Designing a minibinder against a Taylorella asinigenitalis toxin

The target is the cytotoxic translational repressor of a toxin-antitoxin stability system from Taylorella asinigenitalis, or possibly one domain of it.

Target sequence: MYTIYETDIFISKVDKLLSTEERLKLCSYLSLNPYIGDVIPASGGCRKFRWEINNTGKRAGLRVIYKINLMHGEIYLLYIYRKSEISNLKSKFIEGLVRRNNESQ

The site combines a helical face, running from Ile11 and Asp15 through Leu24 to Leu32, with the strand residues Thr3, Ile4, Glu6 and Gly73 and the loop residues Met1 and His72. The 91-residue binder meets it with helices 1 and 2.

Starting design: QLREHFDEKFAKQVQYQLRLIARLIKKNMKKGVSEKEIIKKAKAVMKVAIELAKKVGGGKDVKKAFLKQMKKFRGKDKTIYSILKKVFKSL

All structures and binding outcomes here are computed predictions rather than measurements. Each round is compared with the working design, the best one so far.

Round 1. Tyr16→Gln + Lys27→Arg, both on binder helix 1, sharply weakens predicted engagement of the target. Tyr16 normally lies against the target's Glu6 and Cys27 and hydrogen-bonds to Glu6, while Lys27 only grazes target Asp15. The variant has no reliable modelled placement. Losing the ring is a plausible cause, though the two swaps cannot be separated.

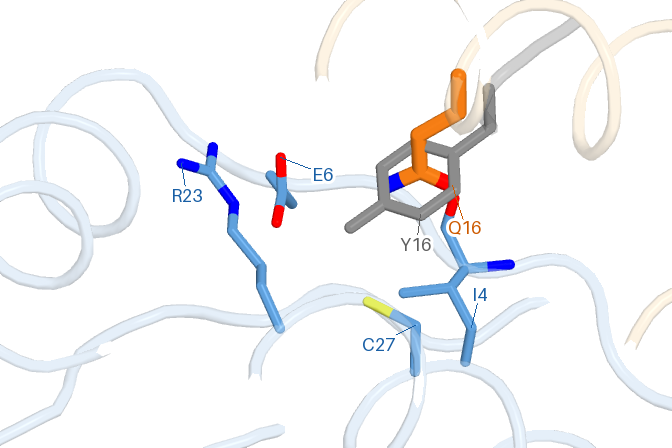
Tyr16→Gln near target Ile4, Glu6, Arg23 and Cys27, with the old side chain gray, the new one orange and target residues blue. Only one of the repeated predictions is pictured each time, with dashes for its possible hydrogen bonds; the text goes by what most predictions agree on, which may be fewer bonds.

Round 2. With Lys27→Val + Ala49→Val, the binder is predicted to hold the target far less firmly. Lys27 only brushes target Asp15, and Ala49, on helix 2, only brushes target Leu24, yet the variant finds no convincing pose. Valine might crowd position 49, and it is a poor helix former, but such light contacts leave the loss unexplained.

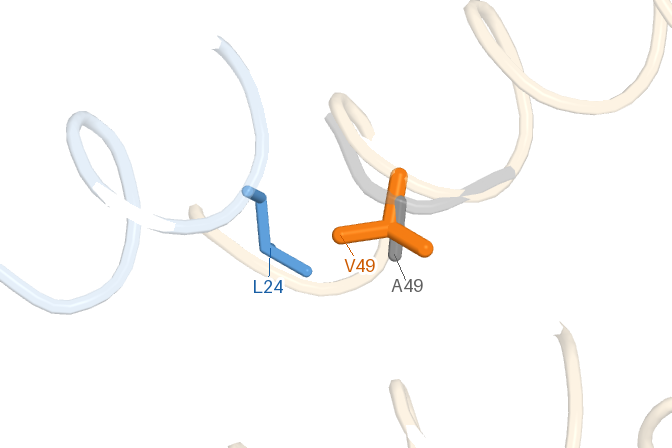
Ala49→Val beside target Leu24, with the variant laid onto the earlier design's pose.

Round 3. For Gln13→Gly + Leu20→Gln, predicted affinity falls steeply, and the docking becomes uncertain. Gln13 has only glancing contact with the target's Tyr2 and Ser31, whereas Leu20 rests on its Arg23 and Leu24. Glycine could loosen helix 1, and glutamine puts a polar amide into hydrophobic packing; either might be responsible.

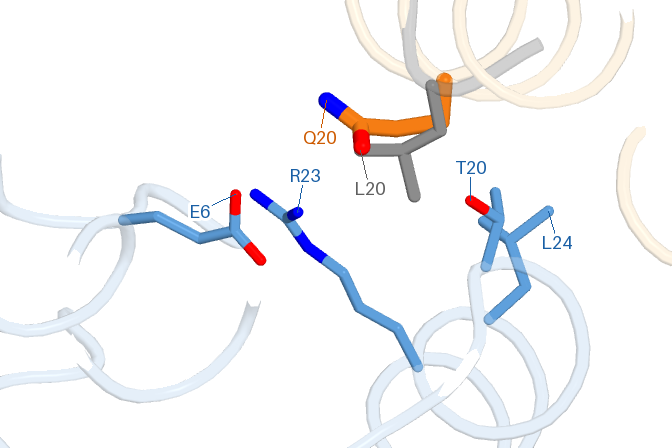
Leu20→Gln near target Glu6, Thr20, Arg23 and Leu24.

Round 4. Predicted engagement wanes with Val45→Ile. On helix 2, valine sits snugly against target Thr20, but isoleucine only skims Thr20, Glu21 and Leu24. A larger side chain making poorer contact suggests that there is little spare room here.

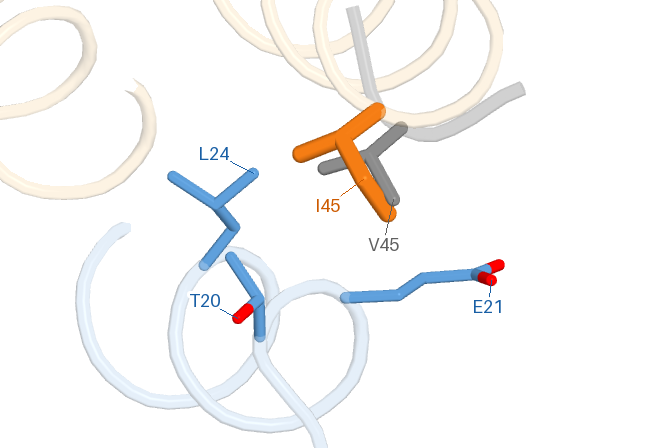
Val45→Ile near target Thr20, Glu21 and Leu24.

Round 5. With Leu20→Ile, the binder holds the target about as firmly in the prediction. Isoleucine keeps leucine's contacts with target Arg23 and Leu24, as suits a hydrophobic residue of the same size. Binder Gln13 also settles against target Met1, and Val45 against Glu21, without a clear benefit. The swap is not kept.

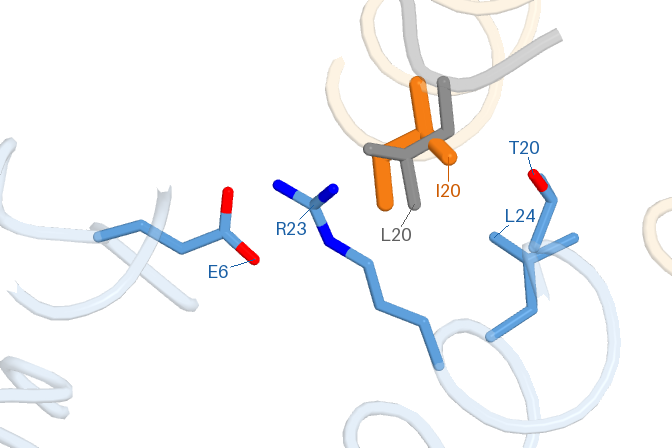
Leu20→Ile near target Glu6, Thr20, Arg23 and Leu24.

Round 6. For Tyr16→Phe + Leu52→Met, predicted affinity drops. Phenylalanine still covers target Glu6 and Cys27 but lacks the hydroxyl to hydrogen-bond with Glu6. On helix 2, Leu52 spans the target's Leu24, Lys25 and Ser28, whereas methionine retains only Ser28. Both swaps give something up, so both may contribute.

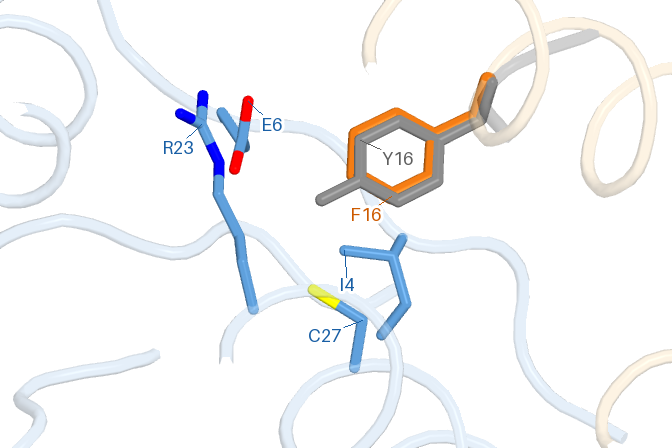
Tyr16→Phe near target Ile4, Glu6, Arg23 and Cys27.

Round 7. Modelled engagement collapses with Tyr16→Leu + Leu52→Tyr, leaving no dependable pose. Position 16 loses the ring and hydroxyl that meet target Glu6 and Cys27, while position 52 must accommodate a bulky ring where leucine fits against the target helix. This round alone cannot say which matters more.

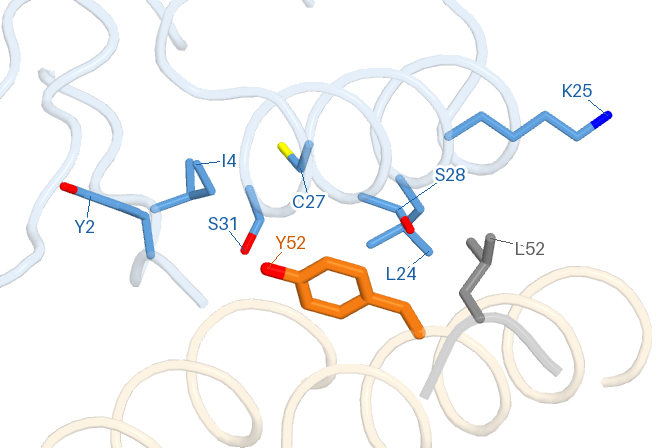
Leu52→Tyr with nearby target residues, including Leu24, Lys25, Ser28 and Ser31.

Round 8. With Leu20→Glu, the binder is expected to hold the target much less firmly, and it no longer docks convincingly. Target Arg23 might seem a good partner for a carboxylate, but leucine packs against both that residue and Leu24. Since isoleucine is tolerated, the likely problem is a charge in a spot that needs hydrocarbon.

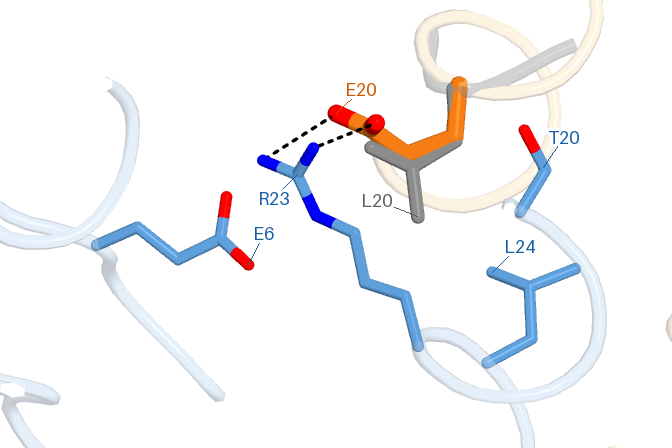
Leu20→Glu near target Glu6, Thr20, Arg23 and Leu24.

Round 9. For Leu52→Tyr alone, predicted affinity plunges, again without a trustworthy pose. Tyrosine is probably too large and rigid for leucine's seat among target Leu24, Lys25 and Ser28. This swap is enough to account for round 7, which therefore says little about leucine at position 16.

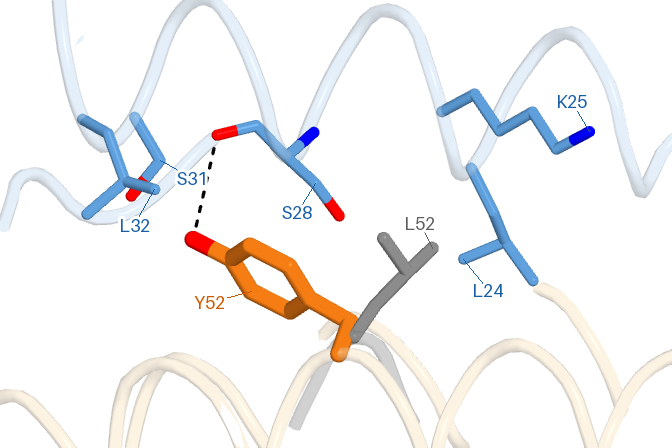
Leu52→Tyr near target Leu24, Lys25, Ser28, Ser31 and Leu32.

Round 10. Predicted engagement weakens with Phe6→Val + Lys12→Arg, both on helix 1. Arginine reproduces lysine's packing on target Thr3 and its hydrogen bond to Tyr5. Valine, however, hardly reaches target Met1, which phenylalanine lies against, and binder Lys9 loses its hydrogen bond to the target's Gly73 backbone. This end of the helix appears less well anchored, though neither swap is isolated.

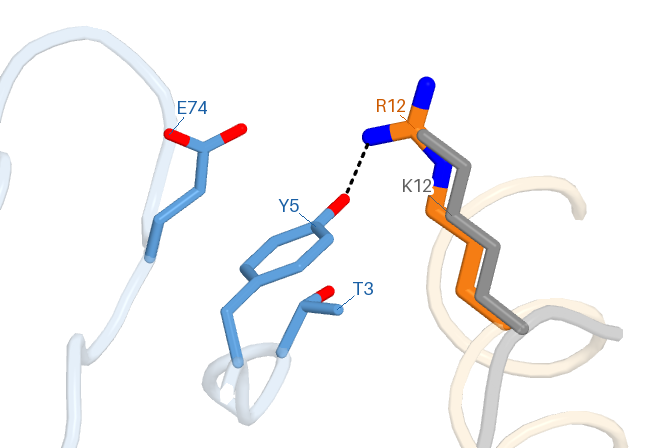
Lys12→Arg near target Thr3, Tyr5 and Glu74.

Round 11. With Tyr16→His + Ala44→Lys, the binder is predicted to hold the target more firmly. The smaller histidine ring keeps target Cys27 and picks up Ile4, while giving up tyrosine's contacts with Glu6. On helix 2, where alanine makes no steady contact, lysine just reaches target Glu21. Better ring placement or the complementary charge could explain the gain. Both swaps enter the working design.

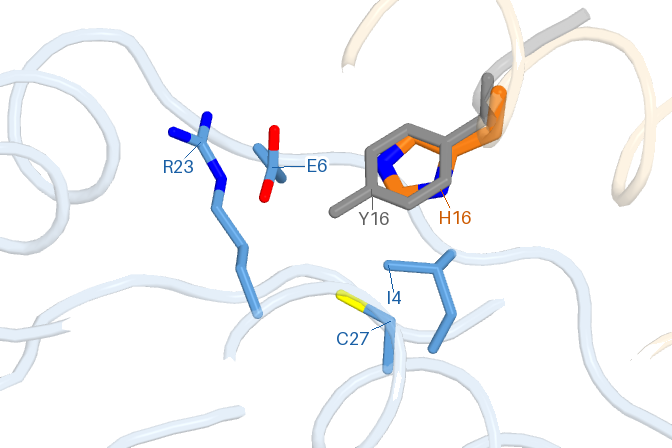
Tyr16→His near target Ile4, Glu6, Arg23 and Cys27.

Round 12. For Leu20→Ile, now on the updated working design, predicted affinity rises. Position 20 still rests on target Arg23 and Leu24, so the visible changes are elsewhere. His16 gains a hydrogen bond to target Glu6, binder Arg23 packs against target Asp15, and binder Leu24 meets target Thr20, although Val48 eases off target Glu21. Isoleucine's branching may reseat the helix in a way that pays only with the round 11 swaps present. It is carried forward.

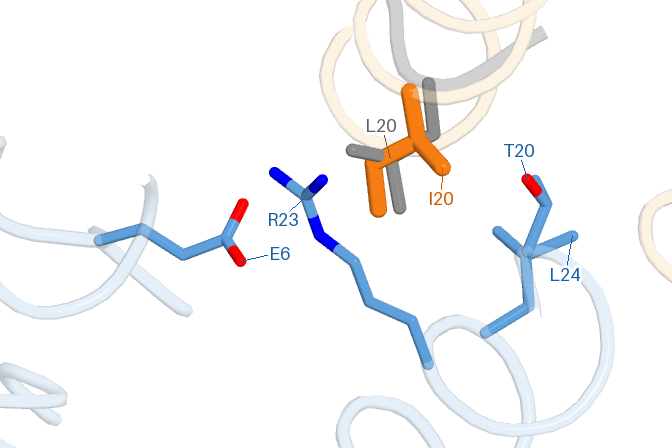
Leu20→Ile near target Glu6, Thr20, Arg23 and Leu24.

Round 13. Predicted engagement is essentially unchanged with Lys9→Arg + Arg23→Phe, both on helix 1. Arginine trades Lys9's hydrogen bonds to target Thr3 and the His72 and Gly73 backbone for packing and a backbone hydrogen bond at Met1. Phenylalanine keeps the packing on target Ile11 and Asp15 and removes a positive charge close to the target's own Arg23. The salt bridge to Asp15 passes from binder Arg23 to Lys27. Gains and losses may cancel, and neither swap is kept.

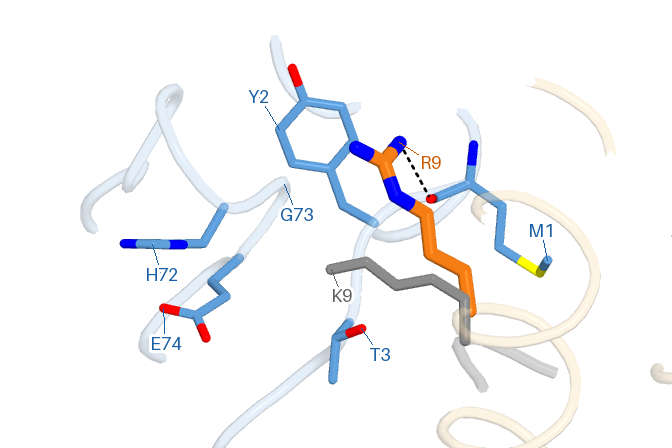
Lys9→Arg with nearby target residues, including Met1, Thr3, His72 and Gly73.

Round 14. With Val48→Leu, the modelled binder holds the target about as firmly. Valine on helix 2 only brushes target Glu21 and Lys25, while the longer leucine packs against both and against Leu24. Binder Lys9 meanwhile loses its hydrogen bond to target Thr3, perhaps offsetting the fuller contact. Valine stays.

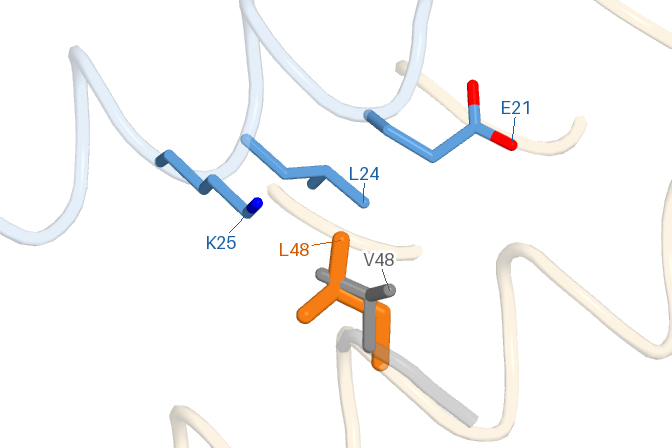
Val48→Leu near target Glu21, Leu24 and Lys25.

Round 15. For Arg23→Phe + Val45→Ala, predicted affinity goes up. Phenylalanine again covers target Ile11 and Asp15 without the repulsion from target Arg23, and binder Lys27 takes over the Asp15 salt bridge. Alanine keeps contact with target Thr20 and exchanges packing on Glu21 for a hydrogen bond from its own backbone, while binder Lys44 now packs on Glu21. A smaller residue may let helix 2 sit closer, consistent with round 4, but neither swap is tested alone. Both join the working design.

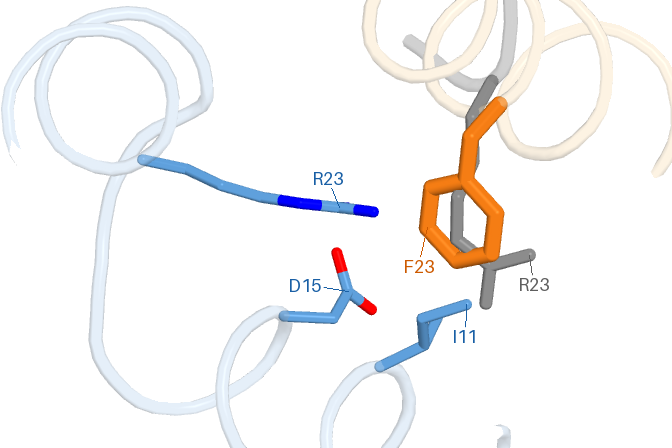
Arg23→Phe near target Ile11, Asp15 and Arg23.

Round 16. Predicted engagement holds steady with Lys12→Leu + Lys44→His. Leucine lies against target Thr3 as Lys12 does, and histidine meets target Glu21 as Lys44 does. Preserved packing thus seems sufficient here, even without the lysine charges. The working design keeps both lysines.

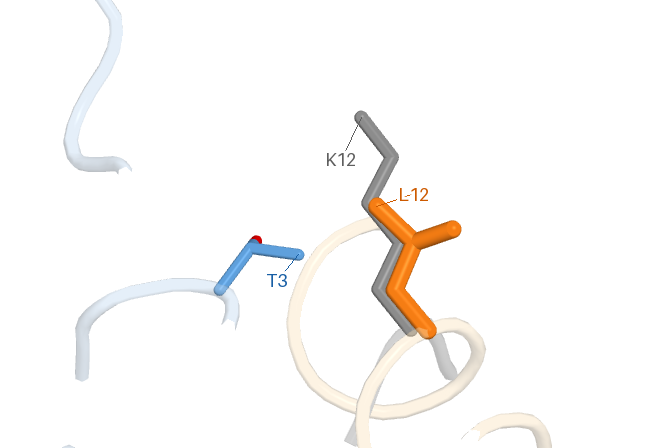
Lys12→Leu beside target Thr3.

Round 17. With Phe6→His, the binder is expected to hold the target about as firmly. The more polar ring makes only slight contact with target Met1, so phenylalanine's packing seems dispensable at this stage, perhaps because binder Phe10 and Gln13 also cover Met1. The swap is not adopted.

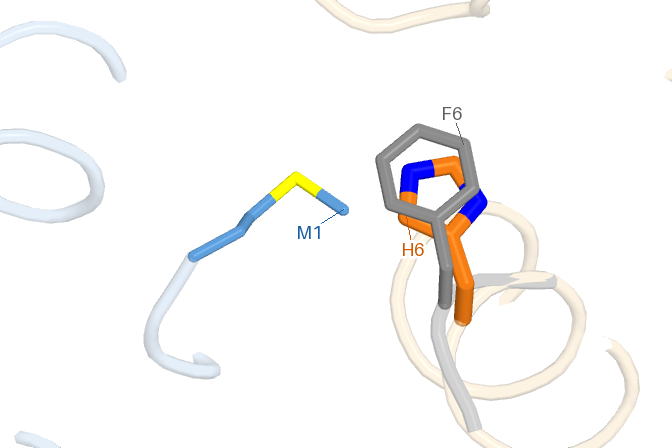
Phe6→His beside target Met1.

The best design overall is the one from round 15, carrying Tyr16→His + Leu20→Ile + Arg23→Phe + Ala44→Lys + Val45→Ala. It is predicted to bind far better than the starting design, and its interface is modelled with confidence.

Final design: QLREHFDEKFAKQVQHQLRIIAFLIKKNMKKGVSEKEIIKKAKKAMKVAIELAKKVGGGKDVKKAFLKQMKKFRGKDKTIYSILKKVFKSL

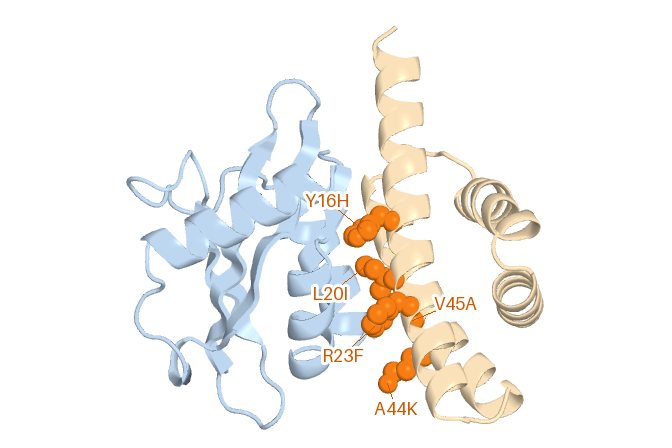
The whole final complex, with the target pale blue, the binder pale orange and side chains that differ from the start shown as orange spheres.

For this target, the predictions favor a well-fitted hydrophobic core around its Leu24. Binder position 20 needs an aliphatic side chain, with isoleucine preferred in the later background, and position 52 is best served by leucine. Position 48 accepts valine or leucine, and position 45 appears to suit a small residue such as alanine.

Around that core, the favored arrangement has histidine at binder position 16, packing on target Ile4 and Cys27 and hydrogen-bonding to Glu6, and phenylalanine at 23, covering target Ile11 and Asp15 while binder Lys27 supplies the salt bridge. Both rings arrive with partner swaps, so their individual worth is uncertain. Binder Lys9 ties helix 1 to the target's Thr3, His72 and Gly73, and positions 6, 12 and 44 tolerate some variation.

The predictions argue most clearly against glutamate at binder position 20, tyrosine at 52 and extra bulk at 45. They also caution against judging a swap by added contact alone, or assuming that it will behave the same way once other positions have changed.